# Side-chain changes in a minibinder against an all-beta domain

The surface this binder covers is a stretch of beta strands rich in aromatic and aliphatic side chains, bordered by charged residues, loops and a short helical segment. It belongs to an alpha-amylase/branching enzyme C-terminal all beta domain-containing protein from Eumetazoa, and the sequence may be just one domain of it.

Target: MTTADEKDKVIVFERANVMFVFNFHPSNSYSDYRIAAGPNGKYRIKLDSDAKQYGGHGRLDTDTEFFTEQEPFKGVNDQWRPHSLKVYIPCRTALVLANEELDYCY

Starting binder, 64 residues in three helices: SSEEKQEIIETIKENIDRFARGAKEVEDSDPELSKELKEAIRPLQAILEMLRSGGSADLLFFLQ

Folding the sequences together gives this model.
Amino acid sequence: MTTADEKDKVIVFERANVMFVFNFHPSNSYSDYRIAAGPNGKYRIKLDSDAKQYGGHGRLDTDTEFFTEQEPFKGVNDQWRPHSLKVYIPCRTALVLANEELDYCY
Amino acid sequence: SSEEKQEIIETIKENIDRFARGAKEVEDSDPELSKELKEAIRPLQAILEMLRSGGSADLLFFLQ
């Protein structure tokens, strides 16, 4: 399941309840970028490719928590979802996000 | 531009390497996450091949 915005160079896709958010833009970082979420709740960063351990710039706190808002947003397959997240996506960075409660179930 | 395209290519290559390293780091403690990180490399490789070949700019077709 995939959402792409070629103007922003951002790709979002989901696999097995894990969200992958990519900002391929070489220089534009986006604060408060809205992405459609599946399950409501708290999301945690499972991988931050900008972390210094991977040679990144460390522009994000990997312990950052994201909470869904009741703000419907168009998700994959052009269908509206009832919840969304606002995330900071540094340029040249990929984020892997997962709902904290689903991690316990799997 | 050709310079912007090359920068995007390098970004994808860096993220593929970082995903592979991340998957290895967690393979014992979180094997399901390790599996999903490895599976995420495939769409990144497909995008990379499209950019190198000068193919279509419609990224949705290459991710499906």
């Amino acid at each position: 399941m995939t959402t792409a915005d070629e103007k922003d160079k951002v790709i979002v896709f989901e696999r097995a309840n894990v969200m992958f958010v990519f900002n391929f833009h070489p220089s534009n970082s986006y604060s408060d970028y809205r992405i459609a979420a599946g399950p409501n709740g708290k999301y945690r960063i499972k991988l931050d490719s900008d972390a210094k351990q991977y040679g990144g710039h460390g522009r994000l706190d990997t312990d950052t928590e994201f909470f869904t808002e009741q703000e419907p947003f168009k998700g994959v397959n052009d269908q509206w979802r009832p919840h969304s997240l606002k995330v900071y996506i540094p340029c040249r960075t990929a984020l892997v996000l997962a709902n904290e409660e689903l991690d316990y179930c799997y | 531009s050709s310079e912007e395209k090359q920068e995007i290519i390098e970004t994808i290559k860096e993220n593929i390497d970082r995903f592979a390293r991340g998957a290895k780091e967690v393979e014992d403690s979180d094997p399901e996450l390790s599996k999903e990180l490895k599976e995420a490399i495939r769409p990144l490789q497909a995008i990379l091949e499209m950019l190198r070949s000068g193919g279509s700019a419609d990224l949705l077709f290459f991710l499906q």

All structures and binding outcomes here come from computation, not measurement. Each variant is built on the best design so far and compared with it. Residues belong to the binder unless marked as the target's.

## T11->I and L60->A

In helix 1, T11 rests against target F24 and R92, while L60 in helix 3 touches target A4. The calculation strongly favors this pair, and both changes are kept.

I11 retains the threonine's partners and adds target P26. A60 only grazes target T3, and L59 gains target K9. Isoleucine plausibly suits the nonpolar phenylalanine and proline rings better than a hydroxyl does, though either change could be responsible.

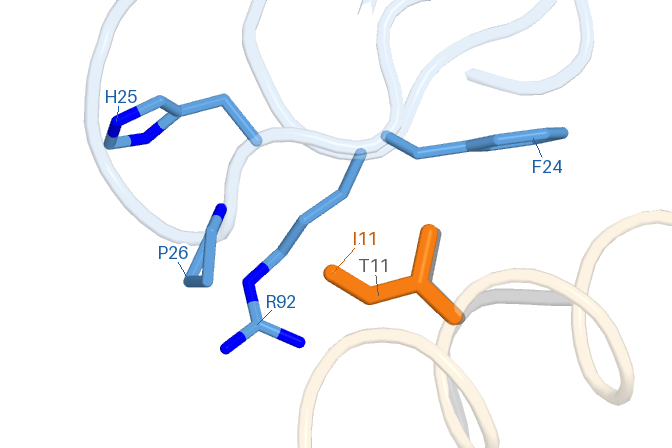
T11->I near target F24, H25, P26 and R92, with the old side chain gray, the new one orange and target residues blue. Each close-up shows one of several predicted models, with close polar atoms joined by dashes; a bond that most other predictions lack is treated as absent in the text.

## E4->R, I47->V and A60->E

These positions, in helices 1, 2 and 3, lightly brush target K9, I11 and T3, respectively. The variant is predicted to be very damaging.

R4 skims target H25 and P26, V47 stays marginal, and E60 has no stable partner. R21 also loses its hydrogen bond to the target Q53 backbone. Such peripheral differences do not readily explain so large a loss.

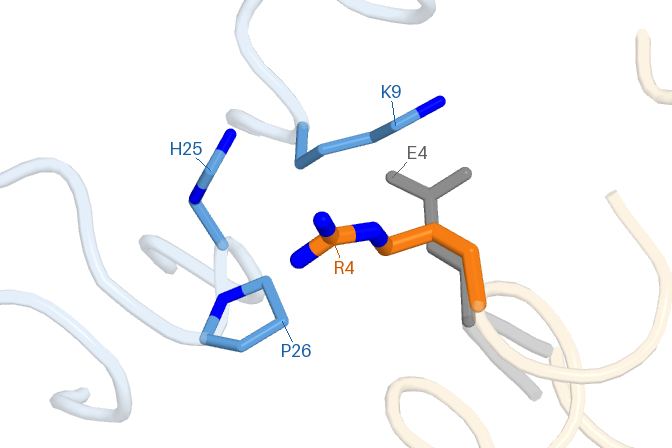
E4->R with target K9, H25 and P26.

## I8->M, S53->G and D58->S

I8 in helix 1 leans on target K9, S53 in helix 2 has no lasting contact, and D58 in helix 3 lies against the similarly charged target E6. The changes are predicted to be tolerated, with no real gain, and are not kept.

M8 adds target F24 as L44 loses it, and neither G53 nor S58 engages the target. Gains and losses may simply cancel.

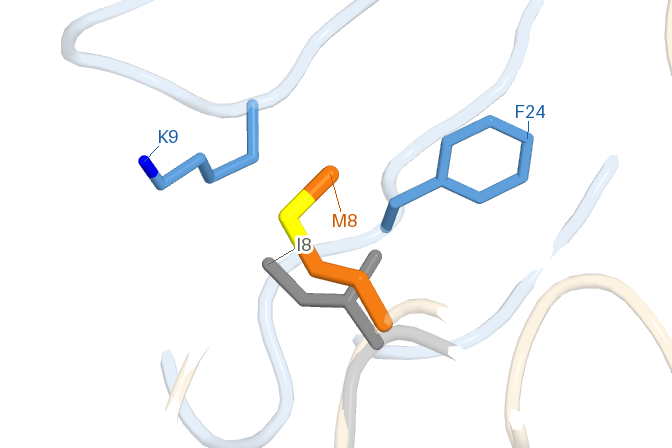
I8->M beside target K9 and F24.

## I8->K and E39->D

I8 touches target K9, and E39 in helix 2 lies along target R15. This combination is heavily disfavored by the calculation.

D39 forms a salt bridge with target R15 while E36 loses its own, and F19 slips off target F22. K8 reaches target F24 but puts a positive charge beside target K9, so repulsion is a plausible contributor.

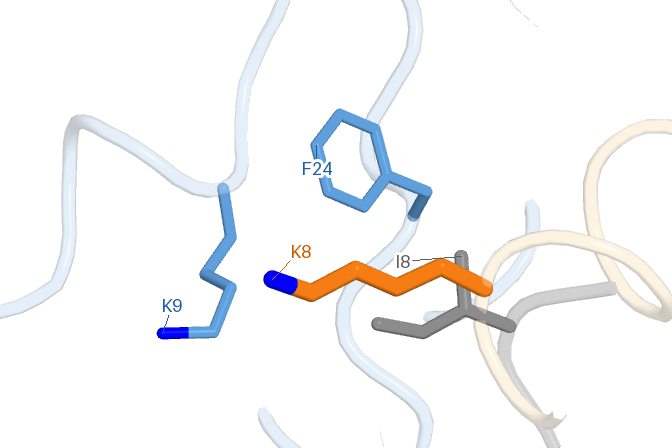
I8->K beside target K9 and F24.

## F19->K and R21->L

F19 in helix 1 nestles among target F20, F22, L47, A94 and V96. Nearby, R21 lies against target Y54 and hydrogen-bonds to the target Q53 backbone. Replacing both is predicted to be severely damaging.

No reliable binding arrangement emerges, so the new contacts are unknown. Putting a charge into a hydrophobic patch is probably costly, and leucine cannot supply arginine's hydrogen bond.

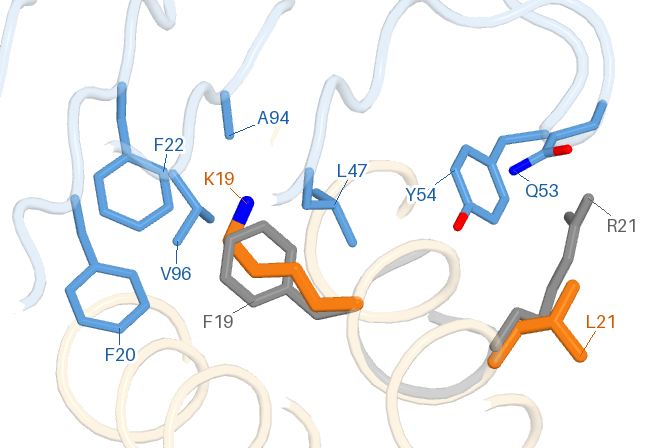
F19->K and R21->L, overlaid on the earlier design's pose, with target F20, F22, L47, Q53 and Y54.

## E25->I and E32->Q

E25 in helix 1 hydrogen-bonds to target Q53 and Y54, and E32 in helix 2 touches target Y106. The calculation disfavors the variant.

I25 offers only nonpolar contact with target Y54, Q32 shifts to target Y104, and R21 loses its bond to target Q53. Weakening this polar network may account for the decline.

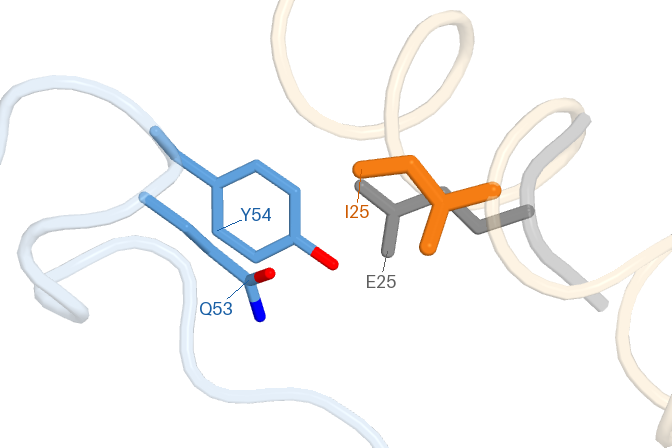
E25->I with target Q53 and Y54.

## E25->P, L37->W and L59->Y

E25 bonds to target Q53 and Y54, L37 in helix 2 covers target L47 and V96, and L59 in helix 3 meets target K9 and I11. Together the changes are strongly disfavored by the calculation.

The binder cannot be placed with confidence. Proline may disrupt helix 1, and either aromatic ring could crowd the interface.

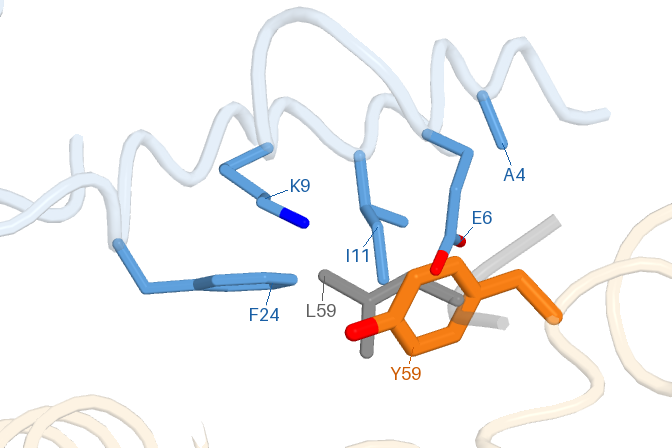
L59->Y with target A4, E6, K9, I11 and F24.

## I12->L, F19->H and E36->D

I12 in helix 1 contacts target F24, and F19 fills the hydrophobic patch. In helix 2, E36 forms a salt bridge with target R15 and touches target A16. This set is predicted to be highly damaging.

The modelled complex is too uncertain to read contacts from. Histidine, smaller and more polar than phenylalanine, is a reasonable suspect, though its effect is not isolated.

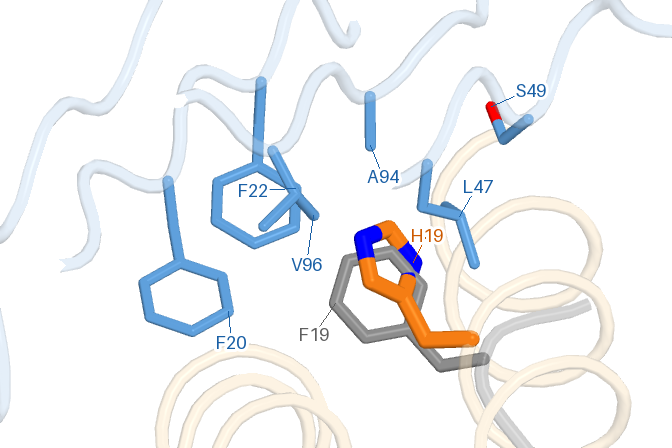
F19->H, overlaid on the earlier design's pose, with target F20, F22, L47, A94 and V96.

## K35->R and E36->L

K35 in helix 2 has no consistent partner, while E36 pairs with target R15 and touches target A16. The variant is predicted to be advantageous and becomes the best design so far.

L36 gives up the salt bridge but fits among target R15, A16, Y104 and Y106, whereas R35 merely brushes target Y106. The likely benefit is nonpolar packing against the tyrosine rings and the aliphatic stem of the target arginine, although the changes are not tested separately.

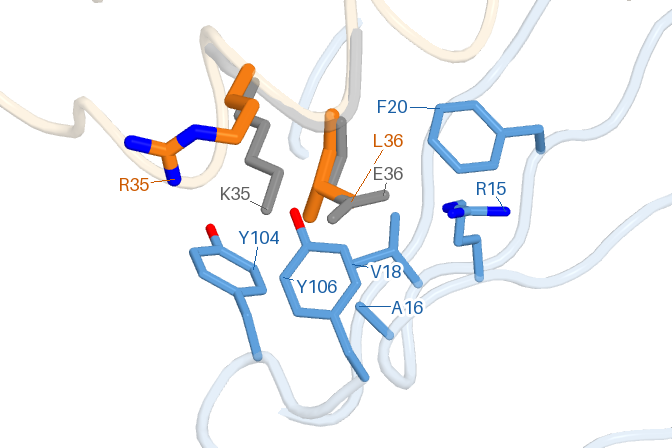
E36->L and K35->R with target R15, A16, Y104 and Y106.

## R18->F and L36->I

R18 in helix 1 hydrogen-bonds to the backbone of target S49 and Y54, and L36 sits among target R15, A16, Y104 and Y106. This pair is disfavored by the calculation.

F18 spreads over target L47, D48, S49 and Y54, and I36 trades target R15 for target V18 and F20. However, R18's hydrogen bonds vanish, as do those from N15 to target S49, R92 and A94. The added packing apparently fails to repay that loss.

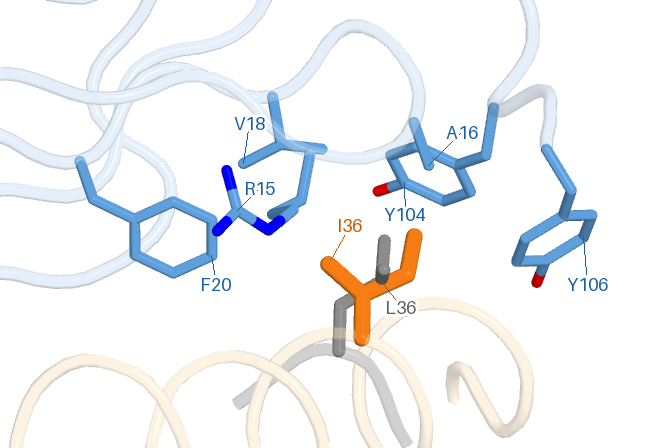
L36->I with target R15, A16, V18, F20, Y104 and Y106.

## R35->E and L59->I

R35 grazes target Y106, and L59 rests on target I11. The calculation neither favors nor disfavors the variant, which is not carried forward.

Neither new side chain holds a contact, but L63 takes up target I11, perhaps compensating for L59.

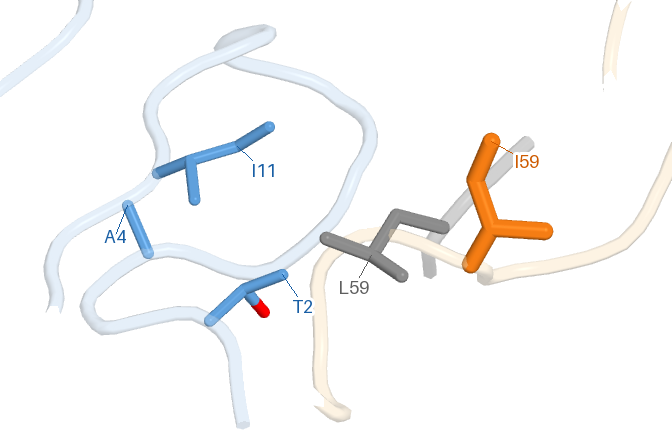
L59->I with target T2, A4 and I11.

## E32->K, A57->I and D58->A

E32 now touches target Y104. In helix 3, A57 has no regular partner and D58 sits against the acidic target E6. The calculation favors these changes, and all three are kept.

K32 lies along target Y104 and Y106, with a backbone hydrogen bond to the latter. I57 reaches target E6 and K9, and A58 touches target E6 without repulsion. Removing that charge through D58->S brings no net gain in the earlier variant, so the new contacts may matter more.

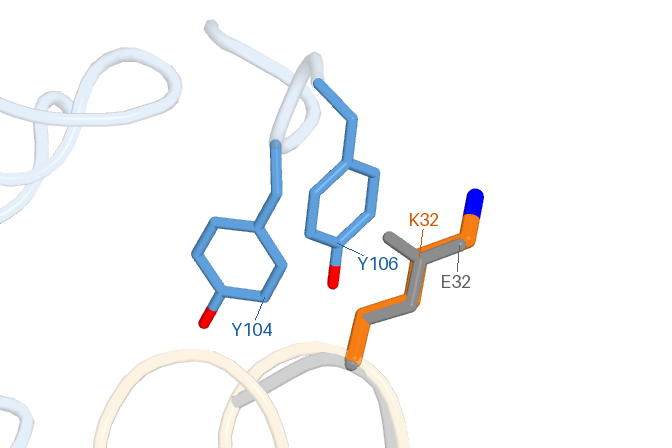
E32->K with target Y104 and Y106.

## F19->Q, L33->T and L44->F

F19 occupies the hydrophobic patch. In helix 2, L33 meets target K46 and Y104, and L44 meets target F22 and F24. The result is predicted to be very damaging.

Q19 retains only target L47, T33 keeps only target K46, and F44 lies against target F13 and F22. K32 also loses its backbone bond. Uncovering the patch seems the likeliest cause.

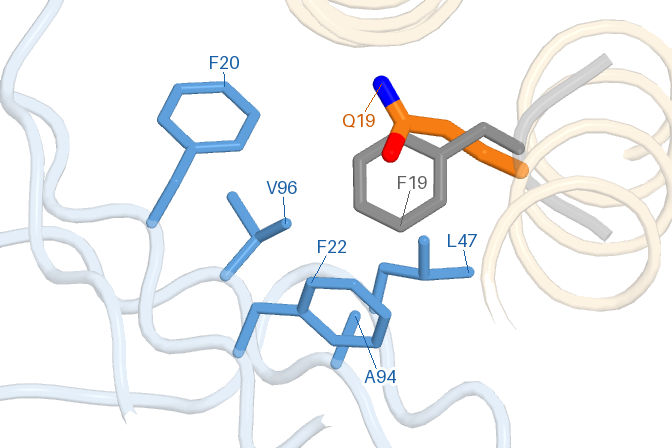
F19->Q with target F20, F22, L47, A94 and V96.

## I12->L, E25->N and L44->W

I12 touches target F24, E25 bonds to target Q53 and Y54, and L44 covers target F22 and F24. This variant is predicted to be damaging.

L12 moves to target F22 and W44 to target F13, while N25 scarcely reaches the glutamate's partners. F19 loses target F22. Asparagine may be too short, and tryptophan may displace the neighboring packing.

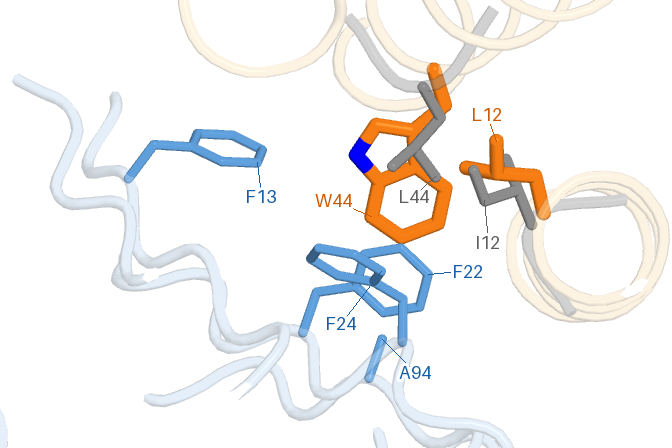
L44->W and I12->L with target F13, F22, F24 and A94.

## F19->A, E25->I and L36->I

F19 sits in its patch, E25 bonds to target Q53 and Y54, and L36 contacts target R15, A16, Y104 and Y106. The calculation disfavors the trio by a wide margin.

A19 hardly reaches target L47, I25 touches target Y54 without bonding, and I36 again shifts toward target V18 and F20. A cavity left by the phenyl ring probably compounds the lost hydrogen bonds.

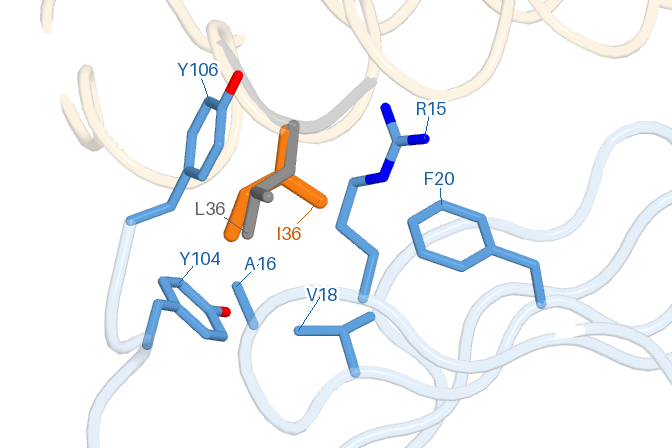
L36->I among target R15, A16, V18, F20, Y104 and Y106.

## R21->F and E39->R

R21 hydrogen-bonds to the backbone of target Q53 and Y54, and E39 forms a salt bridge with target R15. Changing both is predicted to be severely damaging.

F21 still touches target Y54 but cannot make those bonds, and R39 finds no stable partner, perhaps repelled by target R15. Either polar loss could contribute.

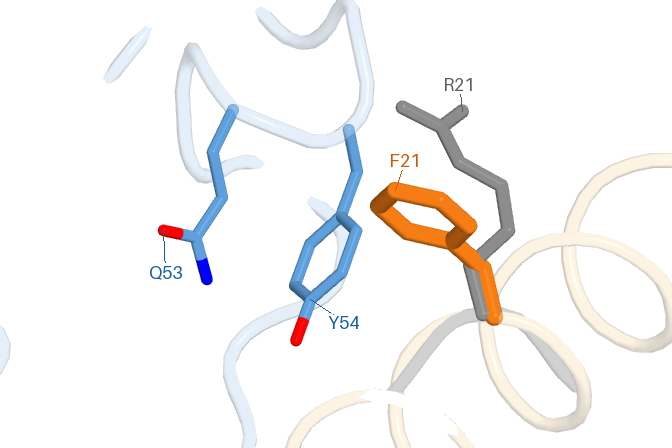
R21->F with target Q53 and Y54.

## E4->I, R35->L and L37->V

E4 now forms a salt bridge with target K9, R35 rests on target Y106, and L37 covers target L47 and V96. The changes are predicted to be tolerated, leaving things about level, and are not kept.

I4 finds target P26, L35 skims target Y106, and V37 keeps only target L47. N15 gains contacts with target F24 and A94, possibly offsetting the losses.

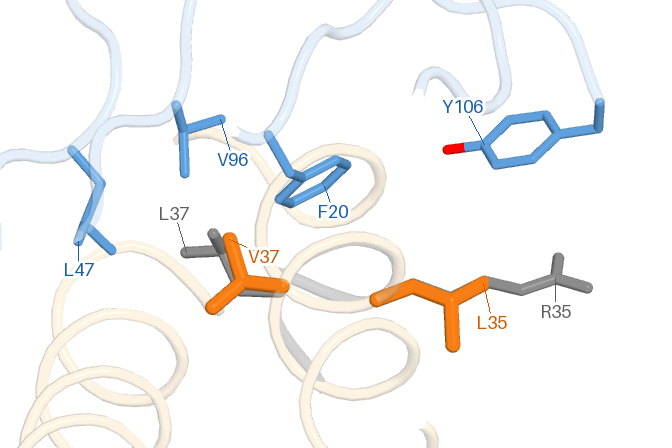
L37->V and R35->L with target F20, L47, V96 and Y106.

## The final design and what the target wants

The best design overall carries T11->I, E32->K, K35->R, E36->L, A57->I, D58->A and L60->A. The calculation strongly favors it over the start and models its interface confidently.

Final binder: SSEEKQEIIEIIKENIDRFARGAKEVEDSDPKLSRLLKEAIRPLQAILEMLRSGGSIALAFFLQ

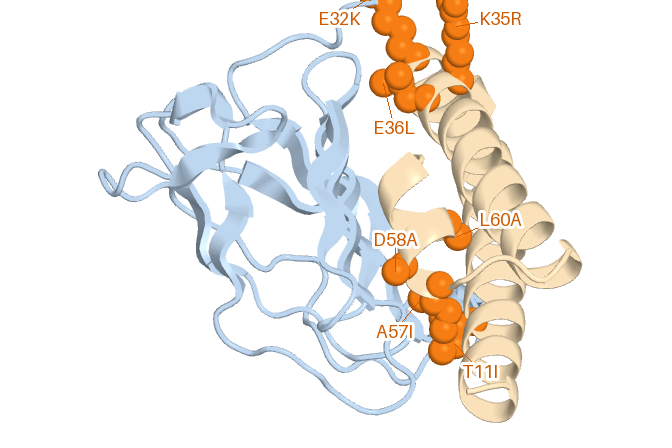
The final complex, with the target pale blue, the binder pale orange and side chains that differ from the start as orange spheres.

Because every variant combines changes, preferences at single positions are inferences. The predictions favor a hydrophobic center, with F19 on target F20, F22, L47, A94 and V96, and aliphatic I11, I12 and L44 around target F24. They also favor extending the packing through L36 and K32 at target Y104 and Y106, and through I57 at target E6 and K9.

Around that center, they favor polar side chains with specific partners: N15 and R18 bonding to target S49, R21 and E25 to target Q53 and Y54, and an acidic residue at 39 facing target R15. Binder position 35 appears permissive.

The calculations argue against small or polar replacements for F19, bulky aromatics at binder position 44, positive charges at binder positions 8 and 39, and trading the hydrogen bonds of helix 1 for nonpolar contact.